Designing a minibinder against a DsbD N-terminal domain-containing protein

The target was a bacterial protein containing the N-terminal domain of the thiol:disulfide interchange protein DsbD.

Target sequence: MKLLTFLFLILSADAQTAASPQGYVTIGTVQAVTLKQGQSADAVIPASVLKGHHIQANPATLPNLIATELTVEPLEGLVVGKMTYPKSKPWKLKTASKVIQTYEGNVVLKVNLASNNLKPGNYQLKGSLRYQACDEKNCFFPTSAPVVIPITVVK

The starting design was a minibinder of 91 residues: MSKKKYYMAKYELDENGEWKLVAEQEIPESEAKKVKSGKLPASKDYTYDIEEDDDSVTVSAKDKNGKTSSLTVKGAVIVFANFLFVTYPKQ

Computed backbone of the complex, before any changes:
Amino acid sequence: MKLLTFLFLILSADAQTAASPQGYVTIGTVQAVTLKQGQSADAVIPASVLKGHHIQANPATLPNLIATELTVEPLEGLVVGKMTYPKSKPWKLKTASKVIQTYEGNVVLKVNLASNNLKPGNYQLKGSLRYQACDEKNCFFPTSAPVVIPITVVK
Amino acid sequence: MSKKKYYMAKYELDENGEWKLVAEQEIPESEAKKVKSGKLPASKDYTYDIEEDDDSVTVSAKDKNGKTSSLTVKGAVIVFANFLFVTYPKQ
């Protein structure tokens, strides 16, 4: 029996690897941020980069590269302060001659939040994490993962 | 009415040294405007030259044999190793 008799019945598996476009970053559980008048607090945003993939750091290695960027939508009475990005690691594409700074695996982002007369209550701050992912051979289009930061404002 | 739409495209060089469009997607205007042309980390395979005009960018990739392959687009170009990511408006 020849291996050629397995021919195109086995090749059907290649068609099944045609992946639907999926994100390469999953946002983990964001714990509610408690905001007290006159104080600020950090929102802690866990993110998981798909195994075998890398996203570009912020700041990016070069100014015209597409950095990972967390943004939040405006909310009247909420002050958005400093964004804190994780420590980067060097990595490069197989075809590149130089490294770039990236994130991989499980990382944490932070954003400082404060109330400026935000009424006591519970809020859902919407945002997004923009990133461009690469595996060892390819880089993909930039995309975004939705982020929701629960906020509890107290007296 | 006539709102501009913006796109990002990915190009690769094929085995004949011609730039081939691999993928294209519509992107928000705000994302397109974040992209700026510029020289990027060198490829192991190519040396790039980027020439900007008023509303177009020409990228030339030279291989190790001195063969040059050029692409001109109306927009911004990001070179990343062996890939071009291009942003441009469409009607």
């Amino acid at each position: 029996m020849k291996l050629l008799t397995f021919l195109f019945l086995i090749l059907s598996a290649d068609a099944q690897t045609a992946a639907s476009p999926q994100g390469y970053v999953t946002i983990g559980t964001v714990q509610a941020v408690t905001l007290k008048q006159g104080q600020s607090a950090d929102a802690v945003i866990p993110a998981s980069v798909l195994k075998g993939h890398h996203i570009q750091a912020n700041p990016a290695t070069l100014p015209n590269l597409i950095a990972t960027e967390l943004t939040v939508e405006p909310l009247e009475g909420l002050v958005v302060g400093k964004m804190t990005y994780p420590k980067s690691k060097p990595w490069k594409l197989k075809t590149a001659s130089k490294v770039i700074q990236t994130y991989e695996g499980n990382v944490v982002l932070k954003v400082n939040l404060a109330s400026n007369n935000l009424k006591p209550g519970n809020y859902q701050l919407k945002g997004s994490l923009r990133y461009q992912a690469c595996d060892e051979k390819n880089c993909f289009f930039p995309t975004s993962a939705p982020v929701v930061i629960p906020i509890t404002v107290v007296k | 009415m006539s709102k501009k739409k913006y796109y990002m495209a990915k190009y690769e060089l094929d085995e004949n040294g011609e730039w081939k469009l691999v993928a294209e997607q519509e992107i928000p205007e705000s994302e397109a405007k974040k992209v700026k042309s510029g020289k990027l980390p060198a490829s192991k395979d190519y040396t790039y030259d980027i020439e900007e005009d008023d509303d177009s960018v020409t990228v030339s990739a030279k291989d190790k044999n001195g063969k040059t392959s050029s692409l001109t687009v109306k927009g911004a170009v990001i070179v990343f190793a062996n890939f071009l990511f291009v942003t441009y408006p469409k009607q």

The site consisted mostly of target loops, including the stretches from L62 to I66, L93 to S97 and K137 to P142, with E69, R130 and Q132 on nearby strands. It offered a mixture of hydrophobic, polar and charged side chains. Every structure and every conclusion about binding here was predicted by computation, not measured. Each mutant was made from the current lead, initially the starting design, and compared with it.

1. The mutation L40Y increased predicted affinity. In a binder loop, L40 had rested against target L62, N64 and L65. Tyrosine kept L62, exchanged the others for T61, K98 and I100, and formed a hydrogen bond to the backbone of target V99. Its longer reach and polar hydroxyl plausibly suited this partly hydrophobic surface. The mutant became the current lead.

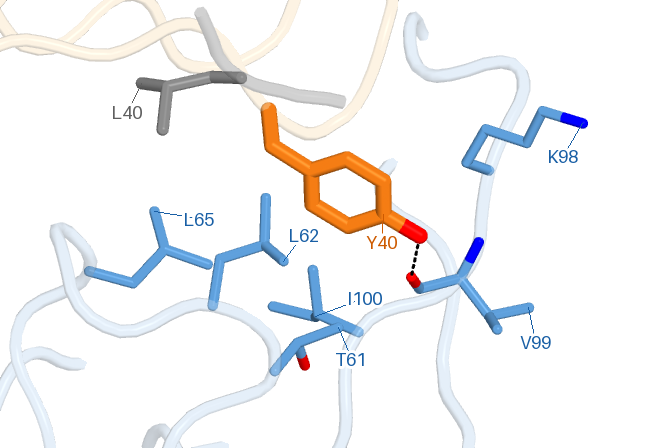
L40Y near target L62, V99 and I100, with the old binder overlaid on the new pose, the old side chain gray, the new one orange and target residues blue. Only one of the repeated predictions is pictured each time, with dashes for its possible hydrogen bonds; the text follows the consensus of the predictions, so the two can differ.

2. Predicted affinity rose with F85L. On the binder's seventh strand, phenylalanine had touched target C139, F140 and F141, whereas leucine touched only F141. Binder F80 gained target Q132 but lost C134, and binder K10 lost its hydrogen bond to the target C139 backbone. The smaller side chain may have let the surfaces settle together, although the contacts did not clearly explain the gain. F85L was carried forward alongside L40Y.

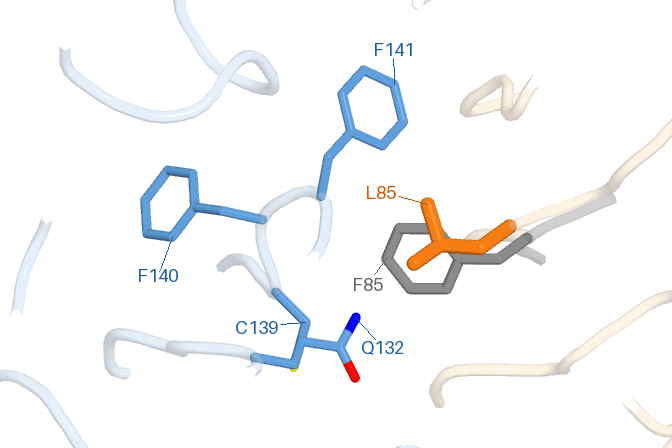
F85L with target Q132, C139, F140 and F141.

3. V22N left predicted affinity essentially unchanged. Valine, on the binder's second strand, had only grazed target T17, and asparagine found no lasting partner, so there was apparently little to lose. The mutation was not kept.

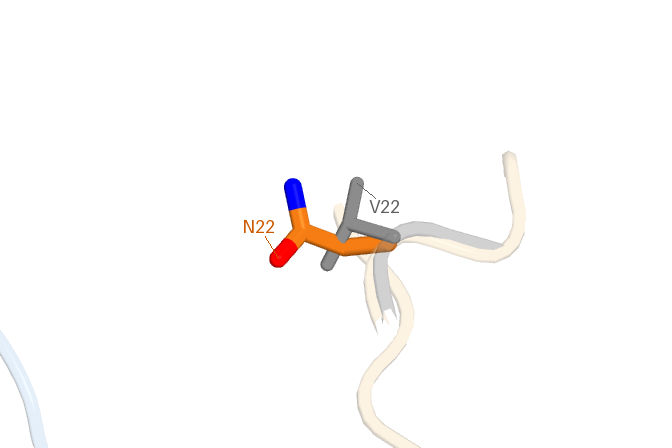
V22N, with the old binder overlaid on the new pose and no target residue near enough to draw.

4. With V22M, predicted affinity stayed about level. Methionine, though longer and still hydrophobic, made no stable contact in place of valine's brush with target T17. Position 22 appeared to lie outside the working interface, and the current lead stood.

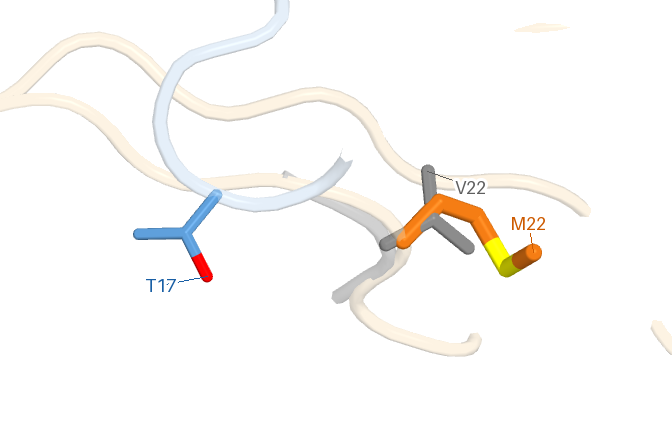
V22M beside target T17.

5. A42I decreased predicted affinity. In this binder loop, alanine had formed a backbone hydrogen bond with target S97. Isoleucine preserved it, bonded further to S97 and leaned on target K98, so the contacts alone did not account for the decrease. A branched side chain may have strained the loop. Alanine was retained.

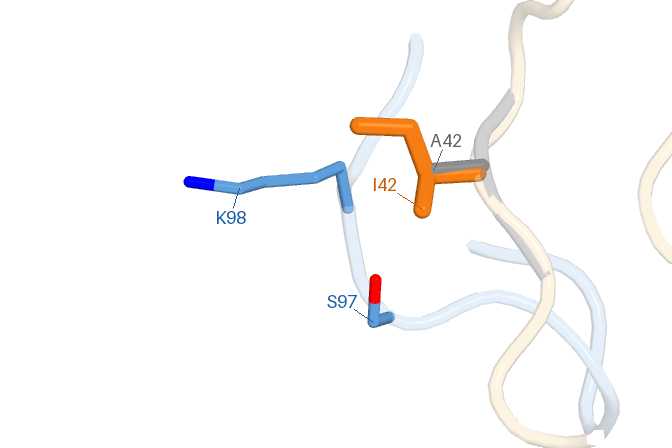
A42I with target S97 and K98.

6. A large decrease in predicted affinity followed A23P. Alanine, on the binder's second strand, had fitted against target T17 and F141, but proline scarcely reached F141. Proline lacks a backbone amide hydrogen and suits strands poorly, so it probably distorted the surface meeting this aromatic ring. The mutant was discarded.

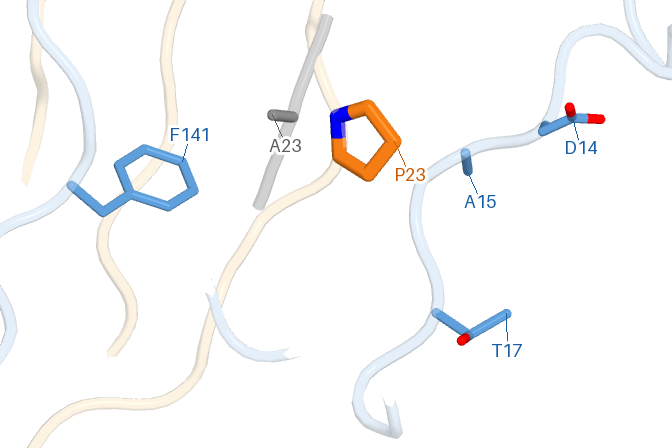
A23P with target D14, A15, T17 and F141.

7. P41Y sharply lowered predicted affinity. The binder's loop proline had touched target I100. Tyrosine added L65, L93 and A96, with hydrogen bonds to the backbones of target L93 and K98. However, binder Y40 traded target L62 for N64, and binder I78 lost target I66. The bulky ring seemed to gain its contacts at its neighbors' expense, and it was not kept.

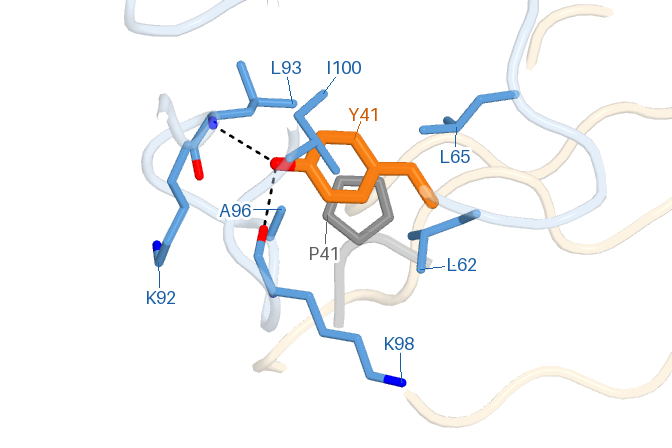
P41Y among target L65, L93, A96, K98 and I100.

8. Predicted affinity fell steeply with E31V. Glutamate, on the binder's helix, had lain against target R130 and formed a salt bridge with it. Valine, short and uncharged, made only glancing contact with target R130 and P142. A new salt bridge from binder K34 to target E69 and contact between binder V35 and target I66 evidently did not compensate. The current lead was unchanged.

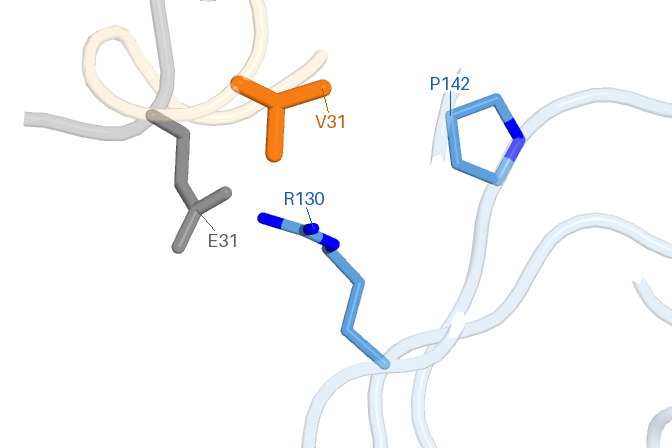
E31V with target R130 and P142.

9. The mutation E31Q decreased predicted affinity. Glutamine resembles glutamate in shape and still lay against target R130, but could not form the salt bridge. The pose shifted, separating binder P41 from target I100 and binder A42 from its backbone bond with target S97. Shape without charge appeared insufficient, and glutamate stayed.

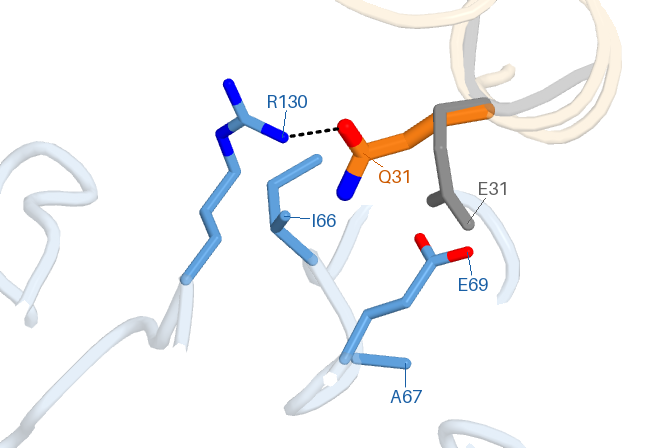
E31Q near target I66, E69 and R130, with the old binder overlaid on the new pose.

10. E31K caused a large drop in predicted affinity. The complex could no longer be modelled with confidence, so no new contacts could be read. Lysine put a positive charge where glutamate had paired with target R130, making repulsion a likely cause. The mutant was set aside.

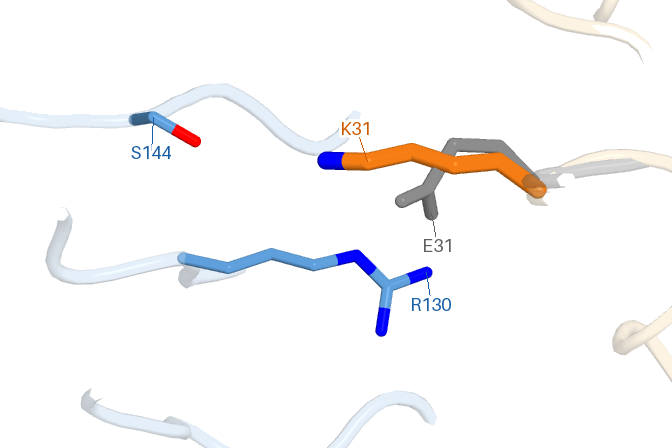
E31K near target R130 and S144, with the mutant overlaid on the earlier pose.

11. For K10N, predicted affinity was much lower. Lysine, on the binder's first strand, had hydrogen-bonded to target N138 and lain along F141. Asparagine only skimmed target C139 and F141, and binder A23 also lost F141. Lysine's long hydrocarbon stem was probably useful for covering that ring, and it was retained.

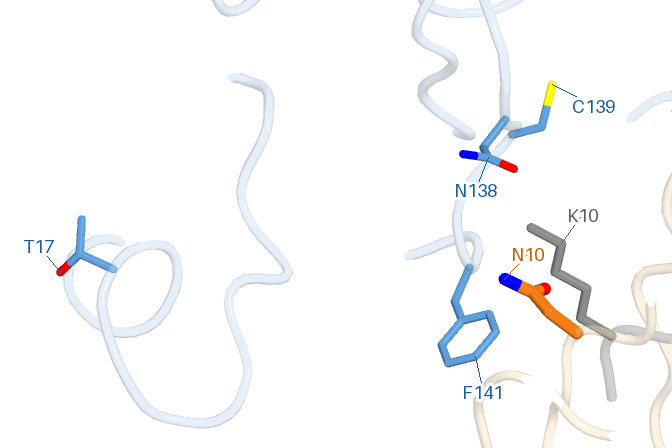
K10N with target T17, N138, C139 and F141.

12. The triple mutant E31D/Y40L/P41A increased predicted affinity. Binder D31 preserved the salt bridge to target R130 and added contact with I66. The restored L40 met target N64 and L65 where tyrosine had met L62 and K98, and A41 touched target T95 where proline had touched I100. As the pose shifted, binder P28 reached target R130, binder K34 paired with target E69, and binder V35 met target N64. Hydrogen bonds from binder K10 to target N138 and binder A42 to target S97 were lost. The smaller side chains may have allowed a better overall fit, but no single mutation could be credited. This mutant became the current lead.

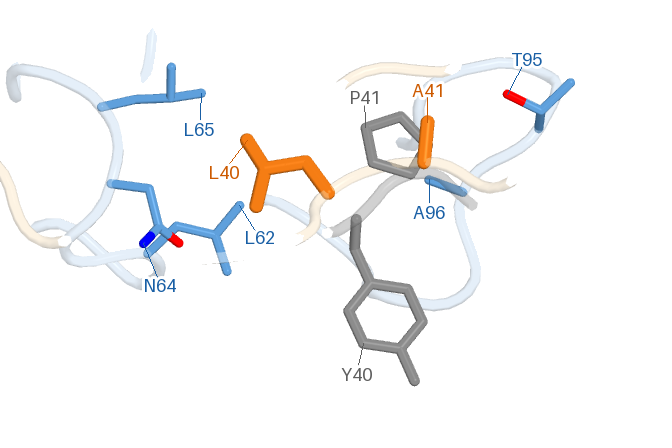
Y40L and P41A near target L62, N64, L65 and T95, with the old binder overlaid on the new pose.

13. K10V/I27H/A41T greatly decreased predicted affinity, and no reliable pose emerged. In the current lead, binder K10 had covered target F141, the loop residue I27 had grazed target R130, and A41 had touched target T95. Shortening position 10 may have hurt, as with K10N, but the mutations' effects could not be separated. None was kept.

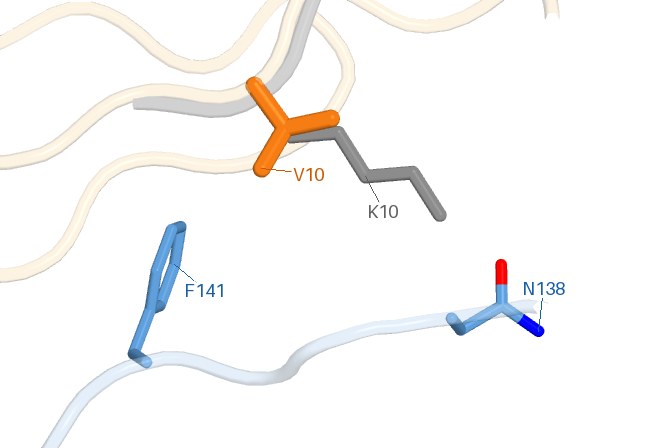
K10V near target N138 and F141, with the mutant overlaid on the earlier pose.

14. Predicted affinity dropped substantially with F80V. From a binder loop, phenylalanine had bridged target L93 and C139. Valine hardly reached target L93 and K137, and the salt bridge between binder K34 and target E69 disappeared. Valine was presumably too small to fill this hydrophobic space, and phenylalanine remained.

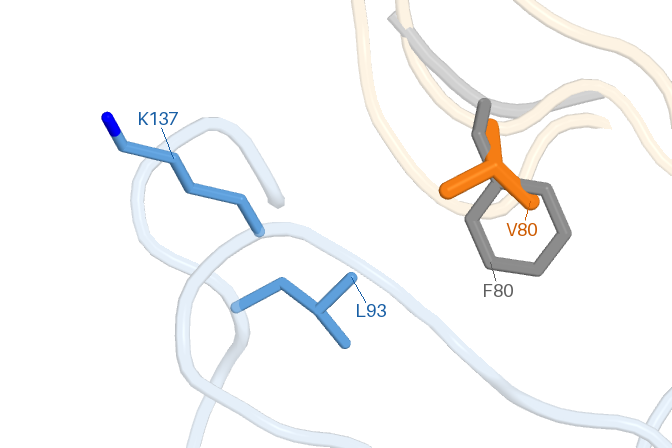
F80V near target L93 and K137, with the old binder overlaid on the new pose.

15. Q25G/A41Y/Y88F brought a steep decrease in predicted affinity and left the pose uncertain. Binder Q25, on the second strand, had rested on target F141, and A41 on target T95, while Y88, on the seventh strand, had no regular partner. Glycine removed a contacting side chain and tyrosine added bulk where it had fared badly before, so either could have contributed. The mutant was dropped.

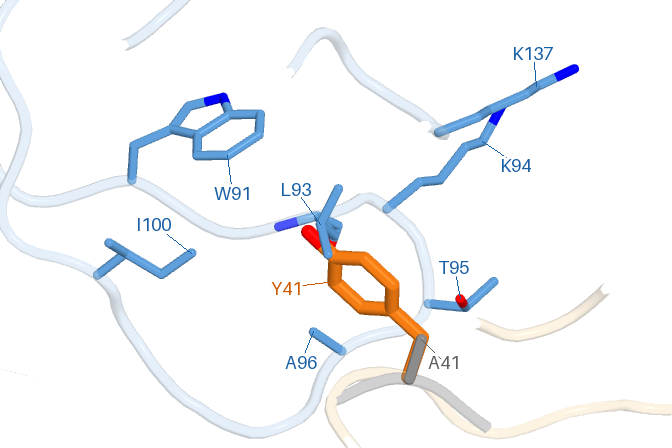
A41Y near target L93, T95, A96 and I100, with the mutant overlaid on the earlier pose.

16. Q25W lowered predicted affinity by a wide margin. Glutamine had lain against target F141, but tryptophan yielded no dependable pose. Although aromatic rings can stack, this one may have been too large for a spot shared with binder M8, K10 and A23. The current lead was retained.

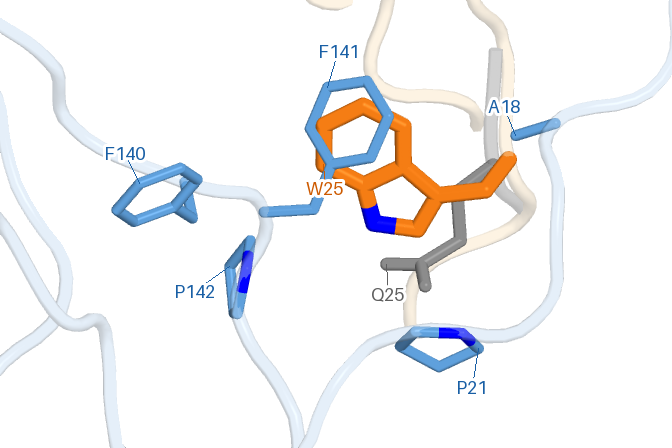
Q25W near target P21, F140, F141 and P142, with the mutant overlaid on the earlier pose.

The best design was mutant 12, which differed from the start by E31D/P41A/F85L, position 40 having returned to leucine. Its predicted affinity was far higher than the starting design's, and its interface was modelled with confidence.

Final sequence: MSKKKYYMAKYELDENGEWKLVAEQEIPESDAKKVKSGKLAASKDYTYDIEEDDDSVTVSAKDKNGKTSSLTVKGAVIVFANFLLVTYPKQ

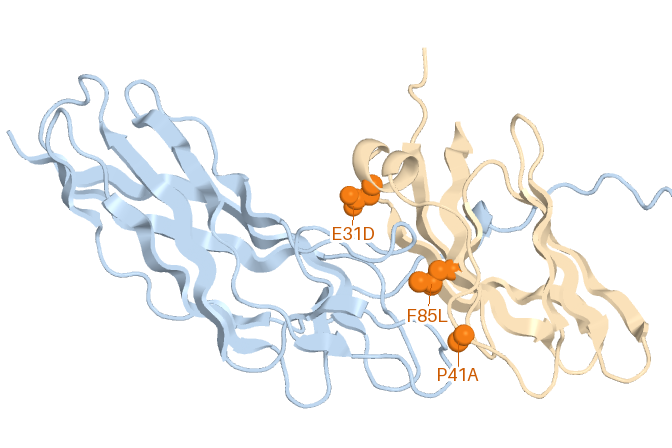
The final complex, with the target pale blue, the binder pale orange and side chains that differ from the start as orange spheres.

Overall, the predictions favored a binder that surrounded target F141 with M8, a long K10, a small A23, Q25 and L85, and that spanned target L93 and C139 with a large hydrophobic residue, F80. They favored an acidic side chain at binder position 31 opposite target R130, supported in the final design by binder K34 pairing with target E69. In that design, binder residues 35 to 42 followed the target loops, with backbone hydrogen bonds to target P63, N64 and T95 and small side chains at 41 and 42. Binder position 40 accommodated leucine or tyrosine, depending on its neighbors, and position 22 mattered little. The predictions disfavored neutral or positive residues at binder position 31, proline at 23, shorter side chains at 10 and 80, and added bulk at 25, 41 and 42, even where that bulk made new contacts.